User: The target is a MaoC-like domain-containing protein.

Target sequence: MVKLSEVKVGQEFVDVVKNITREQITKYGNASGDRNPIHMDEKFATDVAGLKGVIAHGLLWMGFVGKFLTQLVDNGKIIKWGGQFRGQVRPGDDVETKVKVTKIEGNKVSVEINQFSSTPIKVEKGGQVVKKFEAEEKGWVDEKDVKEGNIKTKEVPEGTLTYRYRLSFPGTAILELAN

Starting binder: MDEVLEVLLQSFLYDNPGLSLDDIEELVFVTPYEIVVTFPTARVRIRHNPDGDEDDWASITYTLRDR

Folding the sequences together gives this model.
Amino acid sequence: MVKLSEVKVGQEFVDVVKNITREQITKYGNASGDRNPIHMDEKFATDVAGLKGVIAHGLLWMGFVGKFLTQLVDNGKIIKWGGQFRGQVRPGDDVETKVKVTKIEGNKVSVEINQFSSTPIKVEKGGQVVKKFEAEEKGWVDEKDVKEGNIKTKEVPEGTLTYRYRLSFPGTAILELAN
Amino acid sequence: MDEVLEVLLQSFLYDNPGLSLDDIEELVFVTPYEIVVTFPTARVRIRHNPDGDEDDWASITYTLRDR
Repeated sequence: MVKLSEVKVGQEFVDVVKNITREQITKYGNASGDRNPIHMDEKFATDVAGLKGVIAHGLLWMGFVGKFLTQLVDNGKIIKWGGQFRGQVRPGDDVETKVKVTKIEGNKVSVEINQFSSTPIKVEKGGQVVKKFEAEEKGWVDEKDVKEGNIKTKEVPEGTLTYRYRLSFPGTAILELAN
Repeated sequence: MDEVLEVLLQSFLYDNPGLSLDDIEELVFVTPYEIVVTFPTARVRIRHNPDGDEDDWASITYTLRDR
């Protein structure tokens, strides 16, 4: 929850949904009625659709944005929100939603939304790979990811994690905040 | 209706249970790949870019309506 009296232009709020699973994707497909086999059938996704495996529904990750905005406004209102679907989200990804305040006009707060997928690739320690993830094993990272600077590293307790970080949902919202 | 538009609308309504197909006041096809759906409480714009690769393959915008 964010109170109107405490919000400032430039302030950023972040939410992370960790480890999107095949089970979660299948449950969403069945519940929403979107049972396209590119989301639910690994063999169809690879052998028929030419993908590198099943992908999550766009509305699954857009739903994470909607839930986060709802939590931020609490008793307030979402006056307007939306954005563009880019890329794909795959099993094993973390999904990070960043909401940054761009303008405050009375009780109306404008925000920029930037949602990213983080795809774990490998963990290295002492110059050795100590863990490989599905993305490394199945070659999900391509030359475009490297050229676009999407490959990042960070320190974790197990060593140095290499991951792919890509924009999935750029957007905007107008929030009515309460005190 | 374009299959992607239909699926996006269906899933959006699943995520927004206060909106119902039975309550639609107006449905406008801006193009074969873009619709604006007017509900009593909100207006939802959905666009599919069929030529979109990984960049900008669709969009959704929700706007709360004044009473």

All structures and binding outcomes here come from computation, not experiment.

What does D56→P/Y62→F do to the binder? Loop residue D56 grazes the target's Q84, F85 and R86, while Y62, on strand 4, pairs backbones with and packs against target W81.

Advisor: Predicted binding is improved, making this the running best. P56 packs against target Q84 and R86, and F62 keeps the tyrosine's contacts. Binder D55 now meets target R86 and hydrogen-bonds to the G87 backbone, replacing binder E54 there. Proline may stiffen the loop helpfully, though neither mutation is isolated.

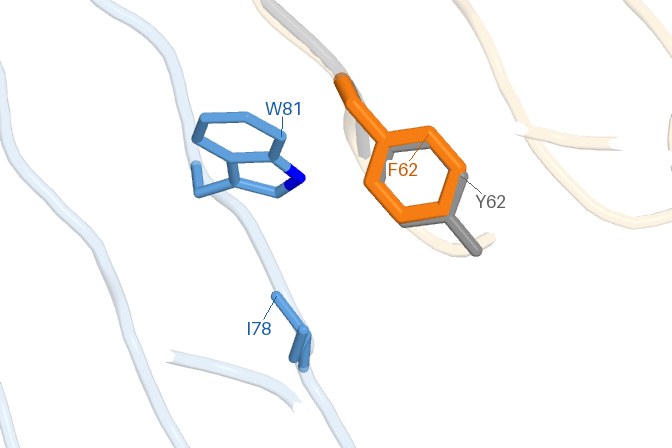
Y62→F beside target I78 and W81, with the old side chain gray, the new one orange and target residues blue. In every panel, a dashed line is a polar contact in that particular model; the text follows the consensus of the predictions, so the two can differ.

User: What about D55→Y/F62→L? D55 contacts target R86 and G87, and F62 lies against W81.

Advisor: This scores far below the running best. The binder docks differently, and neither new residue holds a contact. Losing a negative charge near arginine, an aromatic ring against tryptophan, or both could be responsible.

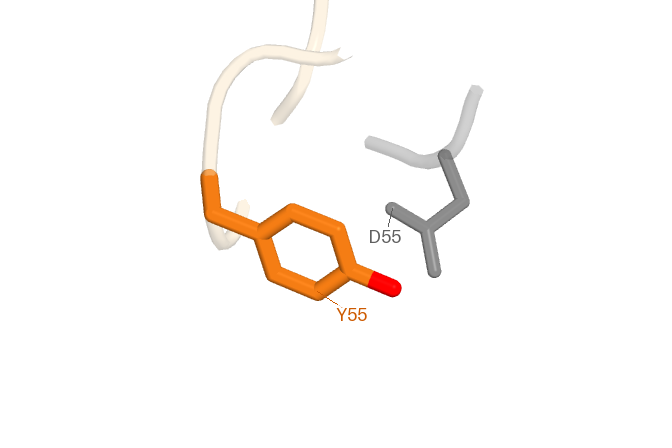
D55→Y, with the old binder overlaid on the new pose and no target residue close enough to draw.

User: And V7→D/D55→N? V7, on helix 1, touches target D34, and D55 sits against R86.

Advisor: The modelled interface deteriorates. Both positions disengage, binder Q10 loses its hydrogen bonds to the target, and binder F12 leaves target M62. D7 may be repelled by D34, while N55 lacks the charge that suits R86.

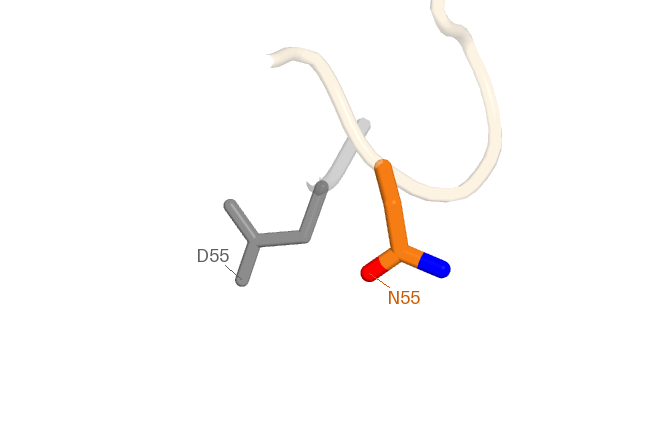
D55→N, with the old binder superimposed on the new pose and no target residue in range.

User: How does Q10→N/S11→K fare? Q10 hydrogen-bonds to the backbone of target S32 and G33, and S11 rests on L59.

Advisor: The pair is predicted to impair binding. The pose changes, with neither residue keeping a steady contact. Asparagine may be too short to reach that backbone, and lysine too long and charged to sit against leucine.

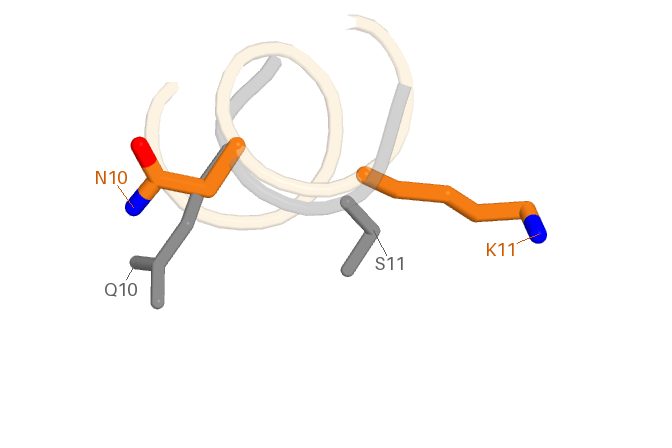
Q10→N/S11→K, with the old binder placed on the new pose and no target residue nearby.

User: What happens with W57→Q/I60→Y? W57 contacts target G58, W61 and F85 through G87. I60 packs against target L59, M62 and F85 and pairs backbones with G83.

Advisor: Predicted binding is reduced. The binder adopts another pose, and both positions lose their hold. Glutamine probably cannot cover this hydrophobic patch as tryptophan does, and tyrosine may overfill the space beside it.

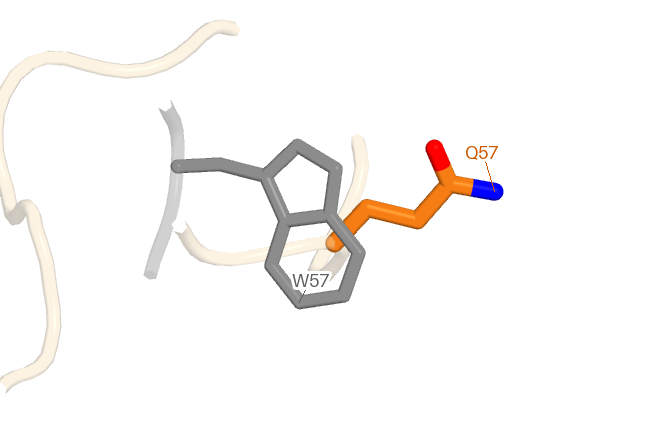
W57→Q, with the old binder aligned to the new pose and no target residue near enough to show.

User: And V7→I/F62→I, where V7 touches target D34 and F62 packs against W81?

Advisor: It scores below the running best, although both isoleucines keep those contacts. Binder L8 gains target L59, but binder F12 loses it and Q10's hydrogen bonds disappear. This suggests a shifted helix, which either mutation could cause.

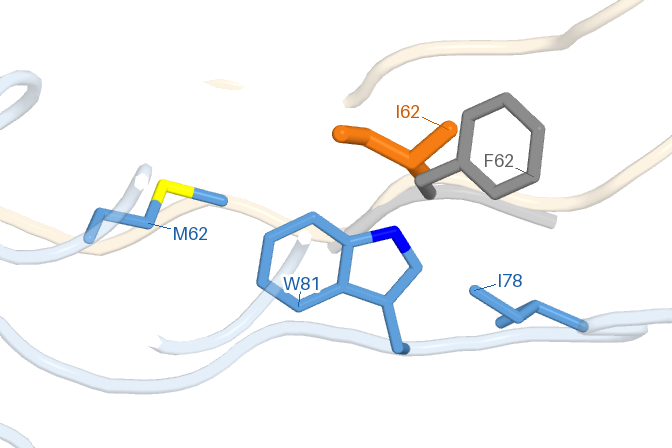
F62→I beside target M62, I78 and W81.

User: What of L8→E/S11→G? L8 only brushes target L59, and S11 packs against it.

Advisor: The combination is computed to be strongly unfavorable. No reliable pose emerges, so the new contacts are unknown. Glycine may weaken the helix, and glutamate would bring a charge near a hydrophobic residue.

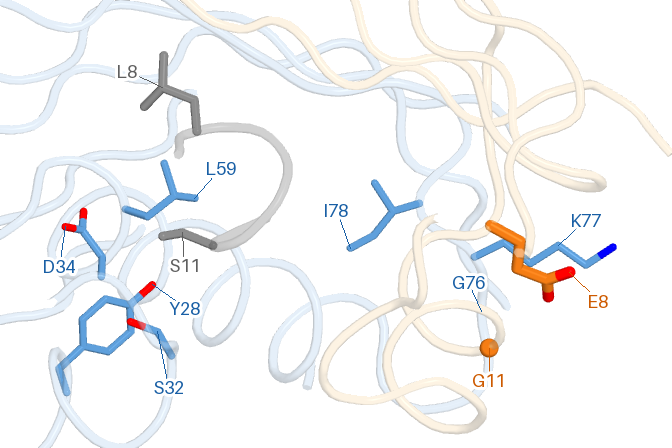
L8→E/S11→G, overlaid on the earlier design's pose, near target Y28, S32, D34 and L59.

User: How about D55→T/T61→D? D55 contacts target R86 and G87, and T61 packs against K80.

Advisor: The modelled interface deteriorates sharply. Neither new residue holds a contact, so D61 forms no salt bridge with K80. Binder Q10 also loses its hydrogen bonds, and F12 leaves target L59. Losing the charge at 55 may contribute, as may aspartate's poor fit to strands.

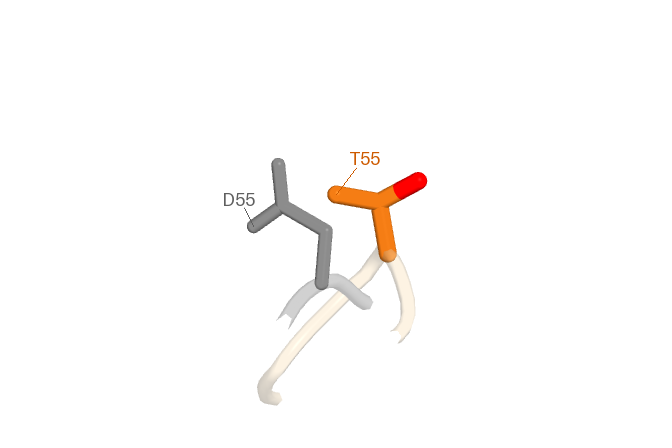
D55→T, with the old binder overlaid on the new pose and no target residue within range.

User: What does H48→W/L64→A do? H48 has no steady target contact, while L64 touches target K77 and I79 and pairs backbones with I79.

Advisor: Predicted binding is essentially unchanged, and the running best stays. W48 makes no steady contact either, and A64 keeps the packing and backbone bond with I79. Binder D15 gains packing on target Y28, and binder D66 a salt bridge with K77. Position 64 seems to depend mainly on its backbone.

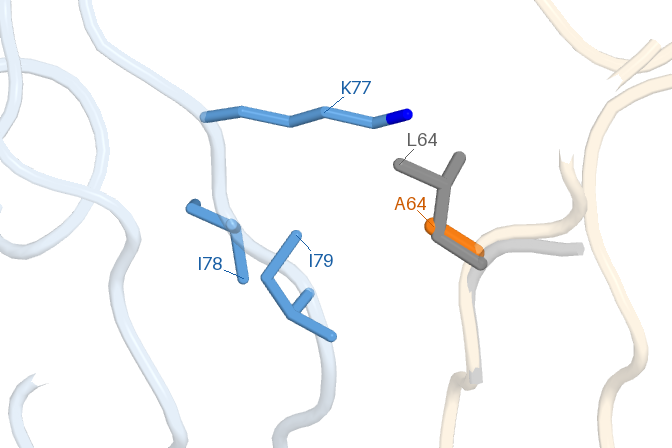
L64→A beside target K77, I78 and I79.

User: And V7→T/D15→N? V7 touches target D34, and D15 hydrogen-bonds to Y28.

Advisor: Predicted binding is greatly improved, and this becomes the running best. T7 still touches D34. N15 keeps the Y28 hydrogen bond, packs against that residue and adds a hydrogen bond to the target's L59 backbone. Unlike charged aspartate, asparagine can donate hydrogen bonds and is easier to bury. That may explain the gain, though polar T7 may also suit D34.

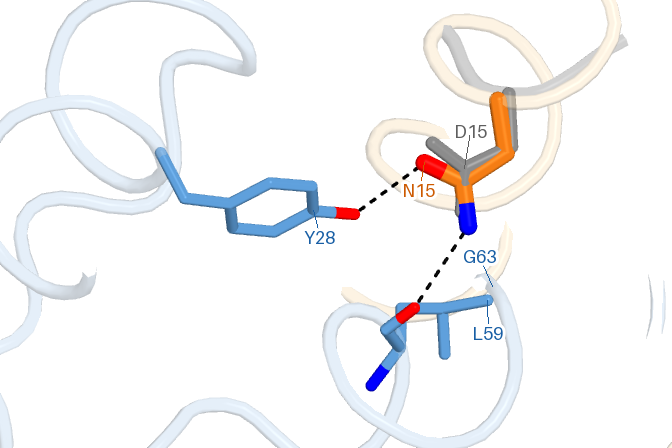
D15→N beside target Y28, L59 and G63.

User: What about S11→T/I60→G? S11 rests on target L59, and I60 contacts L59, M62, G83 and F85.

Advisor: This scores far below the running best. The binder sits differently, with both positions disengaged. Glycine removes a hydrophobic anchor and probably loosens the strand, while branched threonine may crowd the helix.

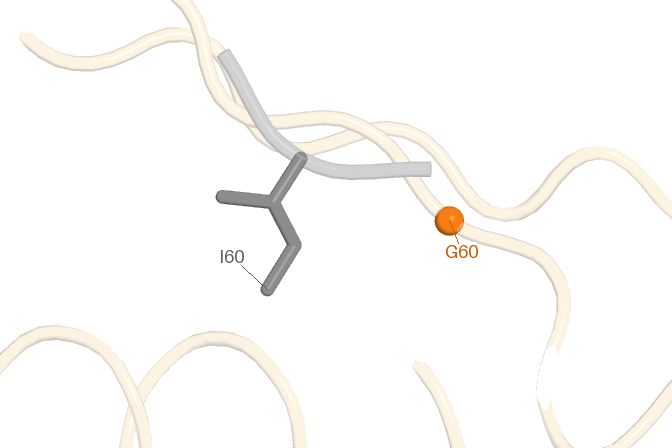
I60→G, with the old binder superimposed on the new pose and no target residue close by.

User: How does Q10→R/N15→D fare? Q10 bonds to the backbone of target S32 and G33, and N15 to Y28 and the L59 backbone.

Advisor: Predicted binding is reduced. R10 finds no steady partner, and D15 only skims target Y28, L59 and G63. This is consistent with neutral amides suiting both sites, although the two effects cannot be separated.

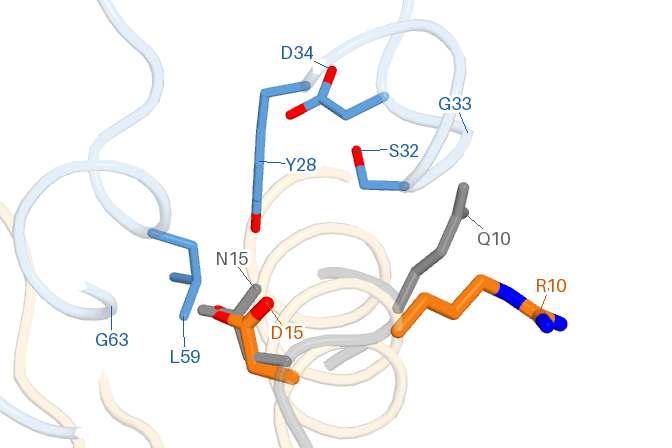
Q10→R/N15→D near target Y28, S32, G33, D34, L59 and G63.

User: And T7→R/Y14→I? T7 touches target D34, and Y14 lies across Y28, A31 and S32.

Advisor: The pair is predicted to impair binding severely, even though R7 forms a salt bridge with D34. I14 reaches only S32. Binder L8 gains target L59, but Q10's hydrogen bonds vanish and F12 leaves target M62. The salt bridge apparently cannot offset the lost ring and helix contacts.

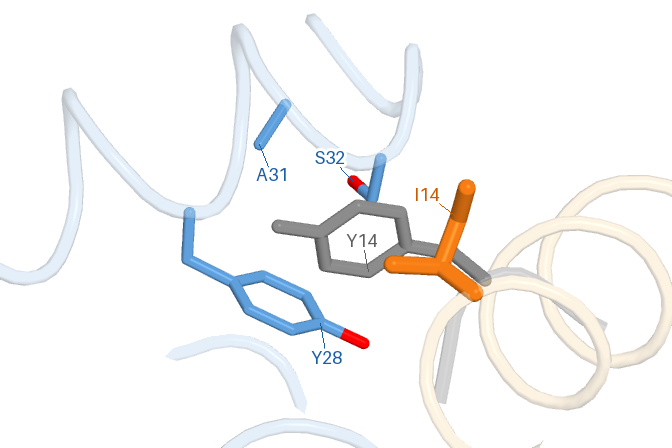
Y14→I beside target Y28, A31 and S32.

User: What happens with F12→I/S59→F? F12 packs against target L59 and M62, and S59 against Q84.

Advisor: It is computed to be highly unfavorable, and the pose is too uncertain to assign contacts. Isoleucine might underfill the hydrophobic site, or phenylalanine might crowd Q84.

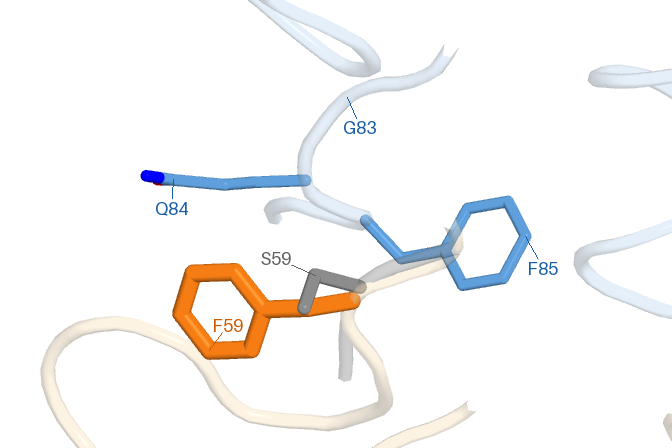
S59→F beside target G83, Q84 and F85.

User: And D55→E/L64→M? D55 contacts target R86 and G87, and L64 packs and pairs with I79.

Advisor: It scores about level with the running best, which stays. E55 keeps the aspartate's contacts, and M64 keeps I79 while also touching K77. Of the replacements at 55, only glutamate stays engaged, suggesting that negative charge matters there.

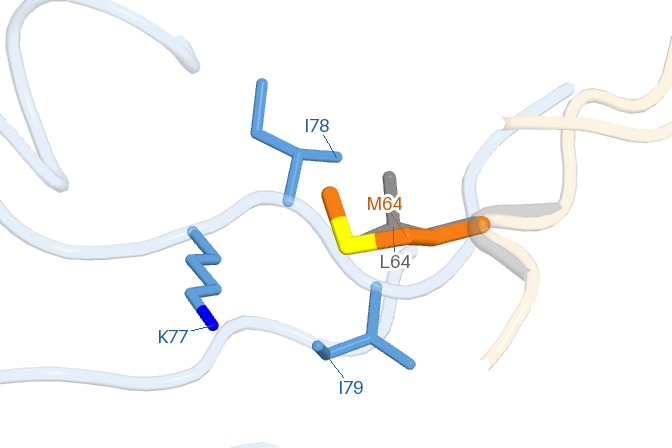
L64→M beside target K77, I78 and I79.

User: Which design is best overall, and what does this target want?

Advisor: The best carries V7→T/D15→N/D56→P/Y62→F. Its predicted binding is far better than the starting binder's, with a confidently modelled interface.

Final binder: MDEVLETLLQSFLYNNPGLSLDDIEELVFVTPYEIVVTFPTARVRIRHNPDGDEDPWASITFTLRDR

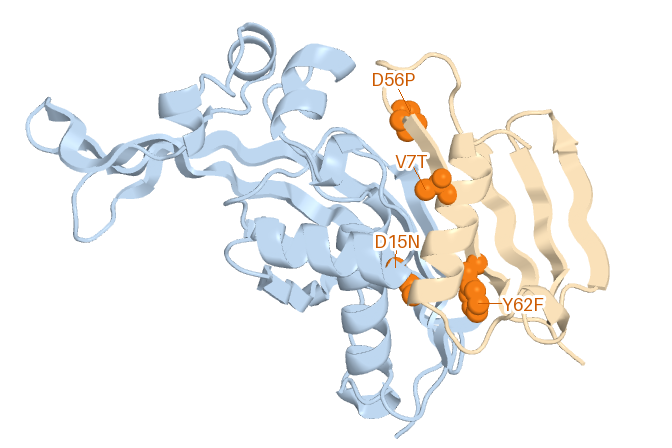
The final complex, with the target pale blue, the binder pale orange and the mutated side chains as orange spheres.

The predictions favor a strand that pairs with the target's backbone at I79, W81, G83 and F85, with a helix alongside. Because mutations come in pairs, individual preferences remain inferences.

On the binder's strand, they favor hydrophobic W57 and I60 against the target patch of L59, W61, M62 and F85, and an aromatic residue at 62 against W81. Position 64 is tolerant. The preceding loop does best with an acidic residue at 55 and proline at 56, near target R86.

On the helix, they favor neutral amides at 10 and 15 for hydrogen bonds to the target's backbone, small residues at 7 and 11, and aromatic F12 and Y14.

They argue against shrinking the hydrophobic anchors, adding bulk at 59 or 60, placing glycine at 11 or 60, and introducing charges along the helix's binding face or at 61.